Antibody Fv design against a MarR family regulator from Streptomycetaceae

The site on this MarR family transcriptional regulator mixes acidic and basic side chains with small nonpolar patches, spread over helices, strands and loops. A binder has to cover the nonpolar parts while leaving the neighboring charges with partners or with access to water. All structures and outcomes here come from computation, and none has been confirmed by experiment.

Target sequence, possibly one domain of the protein: MPGALRQLVIDHLRAHPDEAFTATKISRVIEKSSGAIANALDKLVKDGVADQMSDRPGTYRMATPNDKA

Starting Fv: VH: QVQLVQSGAEVKKPGSSVKVSCKASGGTSNVYRLSWVRQAPGQGLEWMGWILAGFGETNYAQKFQGRVIITADESSNTAYMELNSLKSEDTAVYYCAKRLISFIVDDDDDDYRYRFIWGQGTMVTVSS VL: DIVLTQTPLSLPVSLGDQASISCRSSQSVVDYYGDTLFHWYLQKPGQSPKLLIYKVSNRASGVPDRFSGSGSGTDFTLKISRVEAEDLGVYFCSQIDQSGTLTFGAGTKLELK

The two are predicted to dock like this:
């Protein structure tokens, strides 16, 4: 279903907003490929829904209302 | 080296309020979950509530609902716990506790996800 | 709400004794990886609590191997194979639910006879 993976990723980030995750770590919970999750995370960052907290490896968390990173 | 430093001891009269501060140093995140836990002399640990700083969400233990207000100031990395309508049974050491946060998750360091760092405690004495 | 019931509340020992502390939870809590969110802390006089065992049976960094945790579901046990003087203090079991609520047992004071 289009958007189902996006919502699963959002739900995971929202449930743990004080943690940052790699796509690989999320793939252990959602049971979708880490590549698909990475694409969803990149789109969430572009949409302002998530923040990227590092690269190499990329880590991501839920965006805050006042996050201007 | 994240550290939590709490405000100093207070002596209060019944019916008054107390506001304890907990300043985080060494951390860089403006998003964190911080709990307040108290311990009456010779007794166990009692969770009072938490704040999710950055989002402003709070969750209070039913026992303290209506008497406790937990806030956070992002600009100073300081959380506060205010307890109103103090009674003698509120005499306790009040601790802040914050989960250790890592933005680069290493599978070998699992215990930091479940480890809390604790402030040094703030003694609040409520007496006539 | 989760209730943790610790037994015993006081455990007098001689140095070198084996010690065993039980904790029963009113409900099991697992995280999104399926790990049981049940932990043990030691608090020495005048100090903040320190993590001893996390996720039932994992020793925190620097905890000696004489400490072991076990259990499943709602029944958990902490054992100390040979009590040393530095082990004296109050032991608390704890759970964190998925809403972040911390629950503690009433504590077990490990003290010399």

Numbering is sequential along each chain and follows no antibody scheme. Binder residues carry the label VH or VL, and unlabeled residues belong to the target. Each variant is compared with the parent, meaning the best design up to that point.

1. The first variant combines VH F55H with VL Y32L. VH F55, in CDR-H2, rests against P17, M62, T64 and P65, while VL Y32, in CDR-L1, lies on H12, H16, F21 and V29 and hydrogen-bonds to E19. These substitutions within the binding region are predicted to disfavor binding. The variant cannot be placed reliably on the target, so its contacts are unknown. Histidine is more polar than phenylalanine and leucine lacks tyrosine's hydroxyl, so either could be responsible.

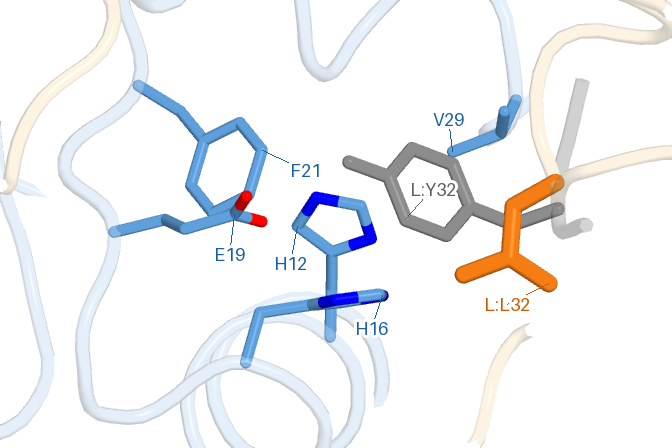
VL Y32L beside H12, H16, E19, F21 and V29, with the old side chain gray, the new one orange and the target's residues blue. Throughout, dashed lines are the polar contacts of just the one model drawn; a bond that most other predictions lack is treated as absent in the text.

2. VL Y32L is now paired with VH R99A in CDR-H3. VH R99 forms salt bridges with D18 and E19, and VL Y32 also bonds to E19. Following these substitutions, predicted binding is reduced. No dependable placement emerges. A plausible reason is that both remove polar partners from the target's acidic pair.

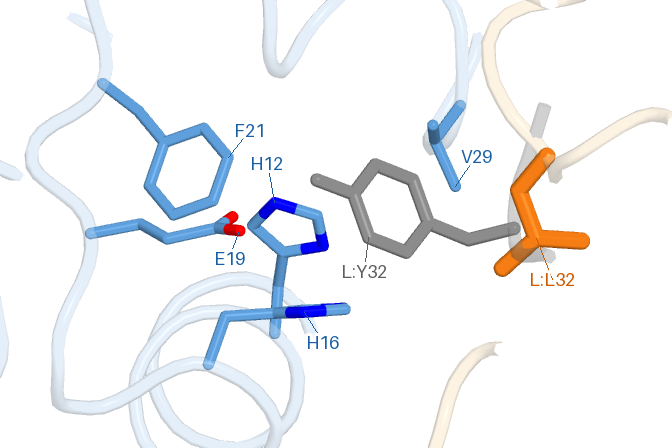
VL Y32L with target residues H12, H16, E19, F21 and V29.

3. VH F103L and VH I104M change neighbors in CDR-H3. VH F103 sits on A20, M53 and R61, whereas VH I104 has no consistent contact. The pair is probably a neutral change for predicted binding, and the parent stays. VH L103 loses steady contact with the target, VH M104 grazes K25, and the salt bridge from VH R113 to E19 disappears. The contacts do not explain why these losses cost so little.

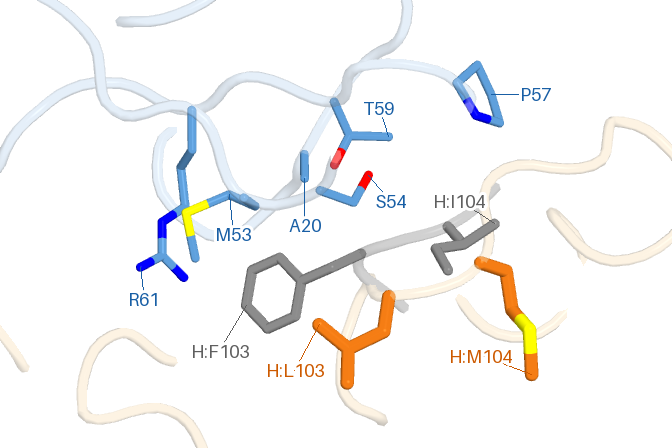
VH F103L and VH I104M near A20, M53, S54, P57, T59 and R61.

4. This variant carries VH L52S, VH F55L and VH F103D. VH L52 and VH F55 both touch P17, the latter reaching M62, T64 and P65 too, and VH F103 covers A20, M53 and R61. The combination weakens predicted binding. Its position on the target is uncertain. Serine and aspartate bring polar groups to largely nonpolar contacts, which may be costly, but the three effects cannot be separated.

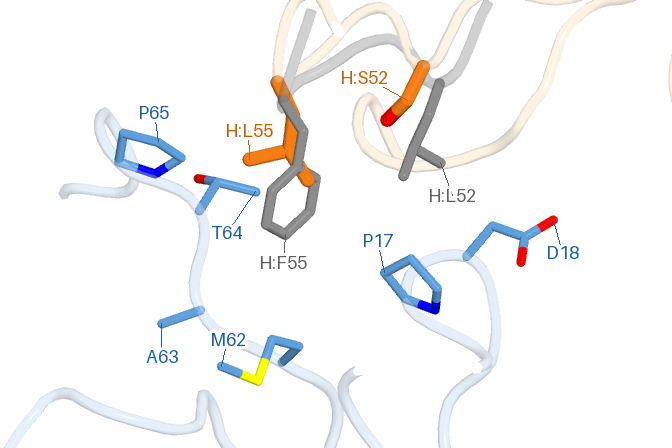
VH F55L and VH L52S overlaid on the parent's pose, near P17, D18, M62, A63, T64 and P65.

5. The substitutions here are VH R33Y, VH G54S and VH F55P. VH R33, in CDR-H1, brushes A15, P17 and D18, VH G54 brushes T64 and P65, and VH F55 lies between P17 and P65. The set is worth a look because it is predicted to impair binding. No trustworthy complex results. Replacing a flexible glycine and adding an adjacent proline could reshape CDR-H2, although losing the arginine may also matter.

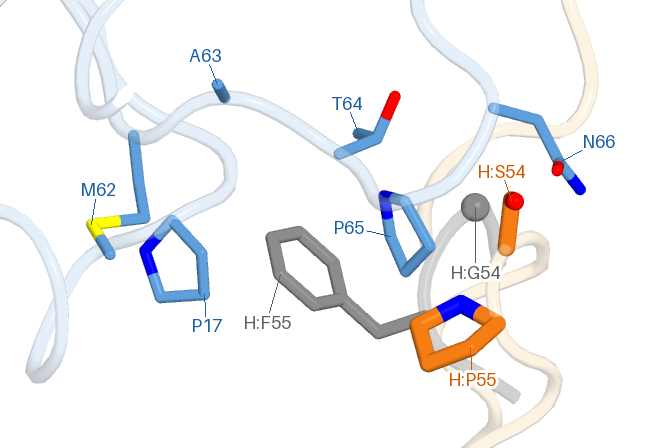
VH F55P and VH G54S overlaid on the parent's pose, near P17 and the stretch from M62 to N66.

6. VH F103Y and VH V105T are joined by VL D31G. VH F103 contacts A20, M53 and R61, VH V105 only skims K25, and VL D31 has no regular partner. These substitutions in the binding loops strongly favor predicted binding, and this variant becomes the parent. VH Y103 keeps A20 and M53 and exchanges R61 for T59. VH T105 settles against T22 with a backbone hydrogen bond to K25, while VL G31 stays clear of the target.

Elsewhere, VH V31 gains a backbone hydrogen bond to R61 and contact with M62 and A63. It leaves D18, VH F55 leaves P17, and VH R99 loses its salt bridge to D18. The new hydroxyl-bearing side chains may suit a surface where threonines border nonpolar residues, but the whole fit shifts and no single substitution can take the credit.

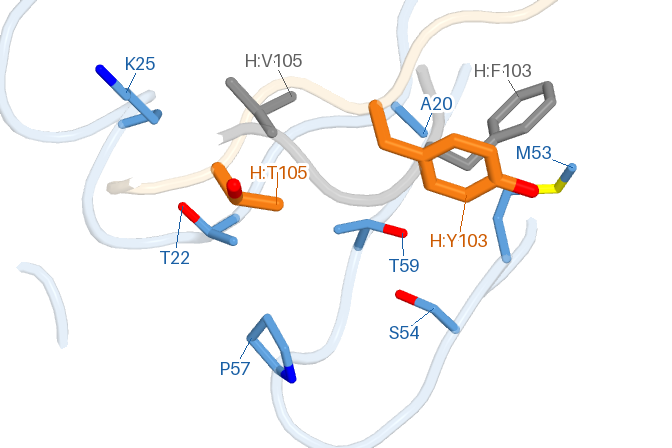
VH F103Y and VH V105T with A20, T22, K25, M53, S54, P57 and T59.

7. The next variant has VH Y32N, VH L52D and VH Y103V. VH Y32 lightly touches P17 and D18, VH L52 leans on R14 and P17, and VH Y103 covers A20, M53 and T59. Following these substitutions, predicted binding is greatly reduced. The Fv has no well-defined placement. All three side chains become smaller or more polar, probably leaving less surface to bury against the target.

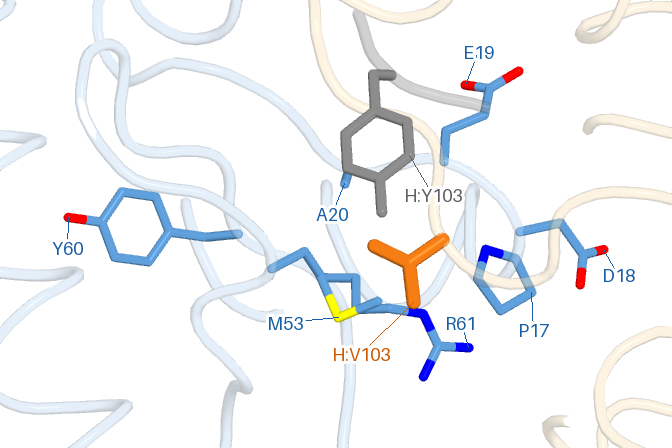
VH Y103V overlaid on the parent's pose, near P17, D18, E19, A20, M53, Y60 and R61.

8. VH N30S and VH V31A alter CDR-H1. VH N30 just reaches T64, while VH V31 makes a backbone hydrogen bond to R61 and nestles against M62, A63 and T64. The result is probably a much worse binder, by prediction. VH S30 finds a hydrogen bond to D67, but VH A31 retains only T64. Other contacts rearrange: VH R99 regains its salt bridge to D18, for example, and VH E57 loses one to R14. Valine's branched side chain may help seat this loop, though its role is not isolated.

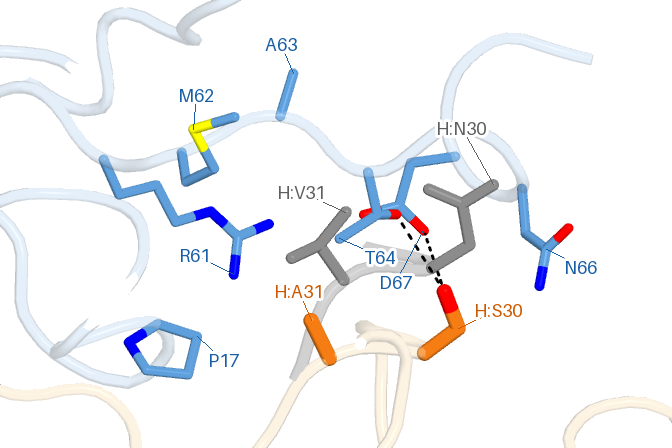
VH V31A and VH N30S near P17, R61, M62, A63, T64, N66 and D67.

9. VH R33Y is combined with VH I101D. VH R33 hydrogen-bonds to the A15 backbone and lies against P17, and VH I101, in CDR-H3, contacts D18 and R61. The pair greatly weakens predicted binding. No credible arrangement of the complex is found. Tyrosine may be unable to reproduce arginine's hydrogen bond, and aspartate would replace a nonpolar contact with a negative charge close to D18.

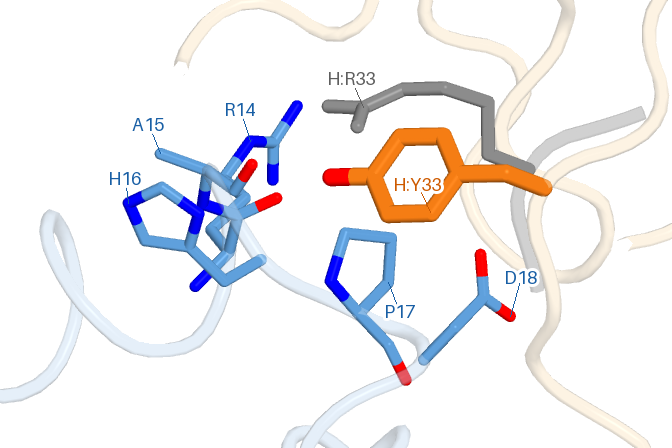
VH R33Y overlaid on the parent's pose, beside R14, A15, H16, P17 and D18.

10. This variant pairs VH L100P with VL Y33L. VH L100 has only a glancing contact with D18. VL Y33 lies on F21, K25, R28 and V29 and hydrogen-bonds to the K25 backbone. The pair deserves a look because it improves predicted binding, and it passes into the new parent. VH P100 still skims D18, VL L33 keeps only light contact with K25 and V29, and VH V31 lets go of T64. These reduced contacts do not account for the gain. Proline might steady CDR-H3 in a useful shape, but that is conjecture.

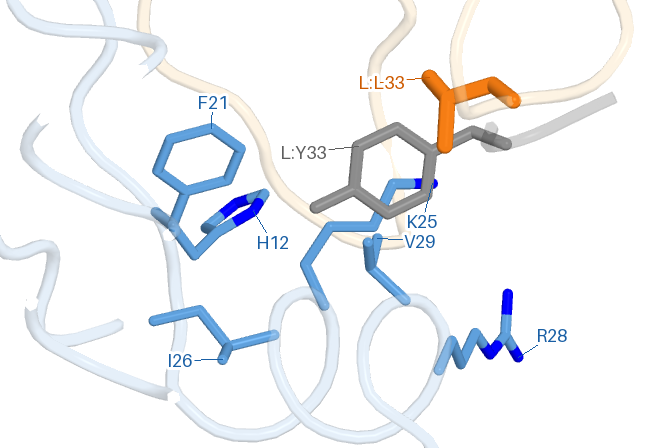
VL Y33L with H12, F21, K25, I26, R28 and V29.

11. VH F55L comes with VH R115K. VH F55 now touches R14, M62 and T64, and VH R115, in CDR-H3, has no lasting contact. These substitutions within the binding region favor predicted binding, and both are carried forward. VH L55 rests on R14 and P65, while VH K115 remains away from the target. VH T105 gains contact with P57, and VH D106 loses a salt bridge to R28. Leucine appears to supply enough nonpolar surface here. Its presence in variant 4 suggests that the loss there came from the other substitutions or the different parent.

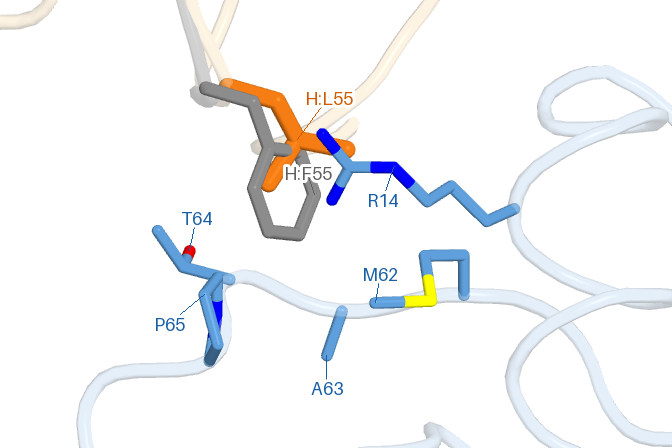
VH F55L with R14, M62, A63, T64 and P65.

12. The substitutions are VH L55S and VL Y32P. VH L55 contacts R14 and P65, and VL Y32 lies against H16, F21 and V29 while bonding to E19. Following this pair, predicted binding is sharply reduced. The binding geometry is unresolved. Both sites lose nonpolar bulk, and proline also cannot offer E19 a hydrogen bond, so either change could contribute.

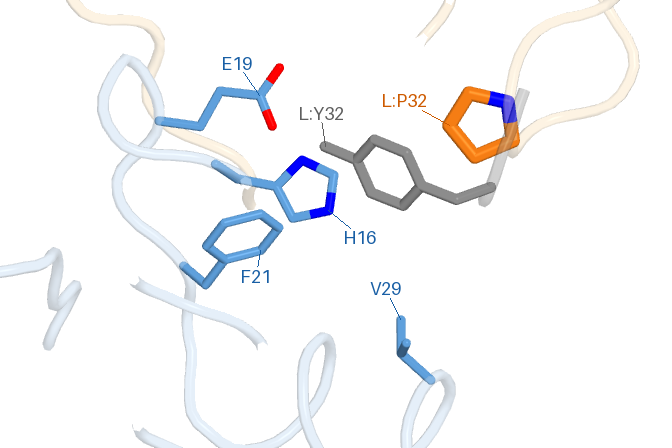
VL Y32P with H16, E19, F21 and V29.

13. VL Y32K is paired with VL I96V in CDR-L3. VL Y32 has the same contacts with H16, E19, F21 and V29, and VL I96 has no stable target contact. The prediction marks this as probably a much worse binder. It gives no reliable placement. Lysine could in principle pair with E19, but it lacks a flat ring to cover the surrounding patch.

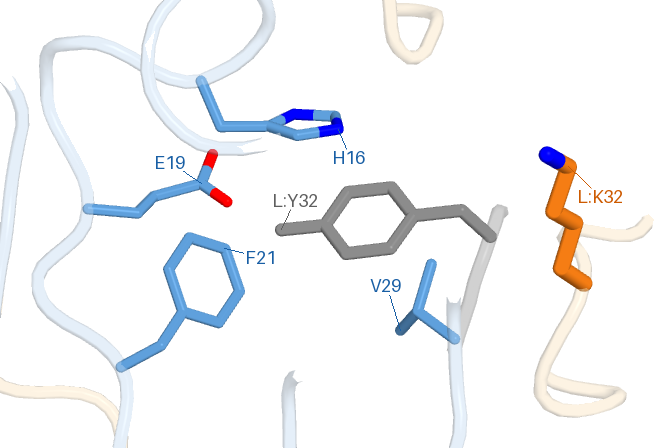
VL Y32K overlaid on the parent's pose, beside H16, E19, F21 and V29.

14. VL Y32K appears again, this time with VH L34I in CDR-H1. VL Y32 spans H16, E19, F21 and V29, whereas VH L34 makes no regular contact. The combination greatly weakens predicted binding. Again the Fv cannot be positioned with confidence. Both lysine variants have a conservative second substitution outside the contact surface, so losing the tyrosine is the likeliest shared cause.

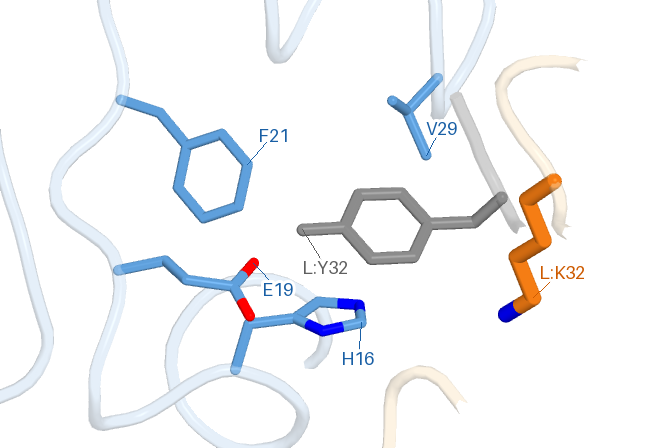
VL Y32K superimposed on the parent's pose, with H16, E19, F21 and V29.

15. This variant brings together VH S29R, VH K98G and VH S102R. VH S29 hydrogen-bonds to R61, VH K98 grazes D18, and the VH S102 backbone pairs with those of D18 and A20. The set merits a look because it severely impairs predicted binding. VH R102 keeps the backbone bonds and adds a salt bridge to E19, while VH R33 and VH R99 gain bridges to D18. However, VH R29 only brushes R61 and D67, VH G98 loses contact, and VH V31 loses its hold on R61, M62 and A63. The added charge pairs apparently fail to offset the displacement of CDR-H1, which repulsion between VH R29 and R61 may encourage.

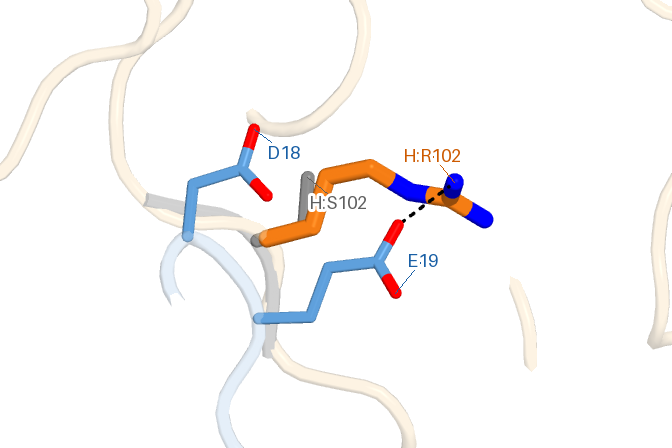
VH S102R beside D18 and E19.

16. VH R33M accompanies VH I101N. VH R33 lies on P17, hydrogen-bonds to the A15 backbone and makes a backbone bond to D18, while VH I101 rests against R61. These substitutions within the binding region strongly disfavor predicted binding. No convincing complex is obtained. Methionine lacks arginine's hydrogen-bonding end, and asparagine puts a polar group into a nonpolar contact. As in variant 9, both positions change together, so their contributions remain entangled.

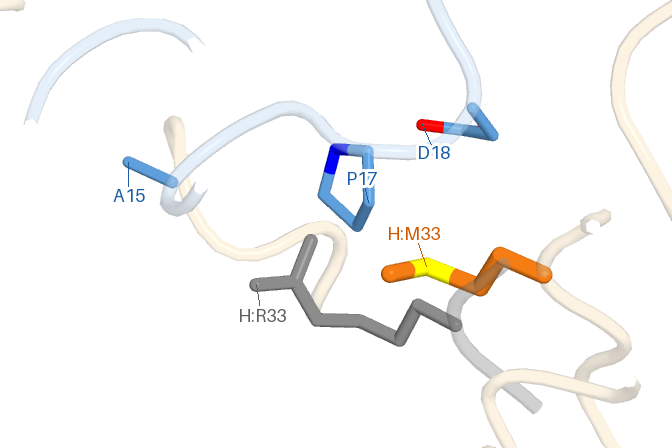
VH R33M beside A15, P17 and D18.

Variant 11 is the best design overall, with a confidently modelled interface and far better predicted binding than the starting Fv. It carries VH F55L, VH L100P, VH F103Y, VH V105T, VH R115K, VL D31G and VL Y33L.

Final Fv: VH: QVQLVQSGAEVKKPGSSVKVSCKASGGTSNVYRLSWVRQAPGQGLEWMGWILAGLGETNYAQKFQGRVIITADESSNTAYMELNSLKSEDTAVYYCAKRPISYITDDDDDDYRYKFIWGQGTMVTVSS VL: DIVLTQTPLSLPVSLGDQASISCRSSQSVVGYLGDTLFHWYLQKPGQSPKLLIYKVSNRASGVPDRFSGSGSGTDFTLKISRVEAEDLGVYFCSQIDQSGTLTFGAGTKLELK

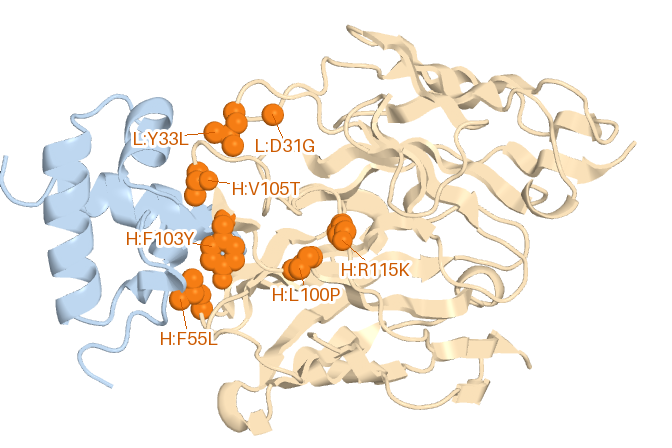
The whole final complex, with the target pale blue, the binder pale orange and the side chains that differ from the start shown as orange spheres.

The predictions favor a binder whose CDR-H3 runs along the target's backbone from D18 to T22, hydrogen-bonding through the main chain of VH S102 and VH I104. Alongside, they favor tyrosine at VH 103 over A20, M53 and T59, and threonine at VH 105 against T22 and P57, although these arrived together. E19 is met by arginine at VH 99 and by tyrosine at VL 32, whose ring also covers H16, F21 and V29. Every variant replacing that tyrosine is predicted to bind worse, whereas neighboring VL 33 accepts leucine.

Around R61, the predictions favor a small hydrogen-bonding residue at VH 29, valine at VH 31 and a nonpolar side chain at VH 101. Around R14 to P17, they favor arginine at VH 33, leucine at VH 52 and VH 55, and glutamate at VH 57 to pair with R14. They disfavor combinations that put small polar or acidic residues into the nonpolar contacts, or that gain salt bridges while pulling VH V31 away from R61, M62 and A63. Since every variant changes several residues, these preferences for individual positions remain inferences.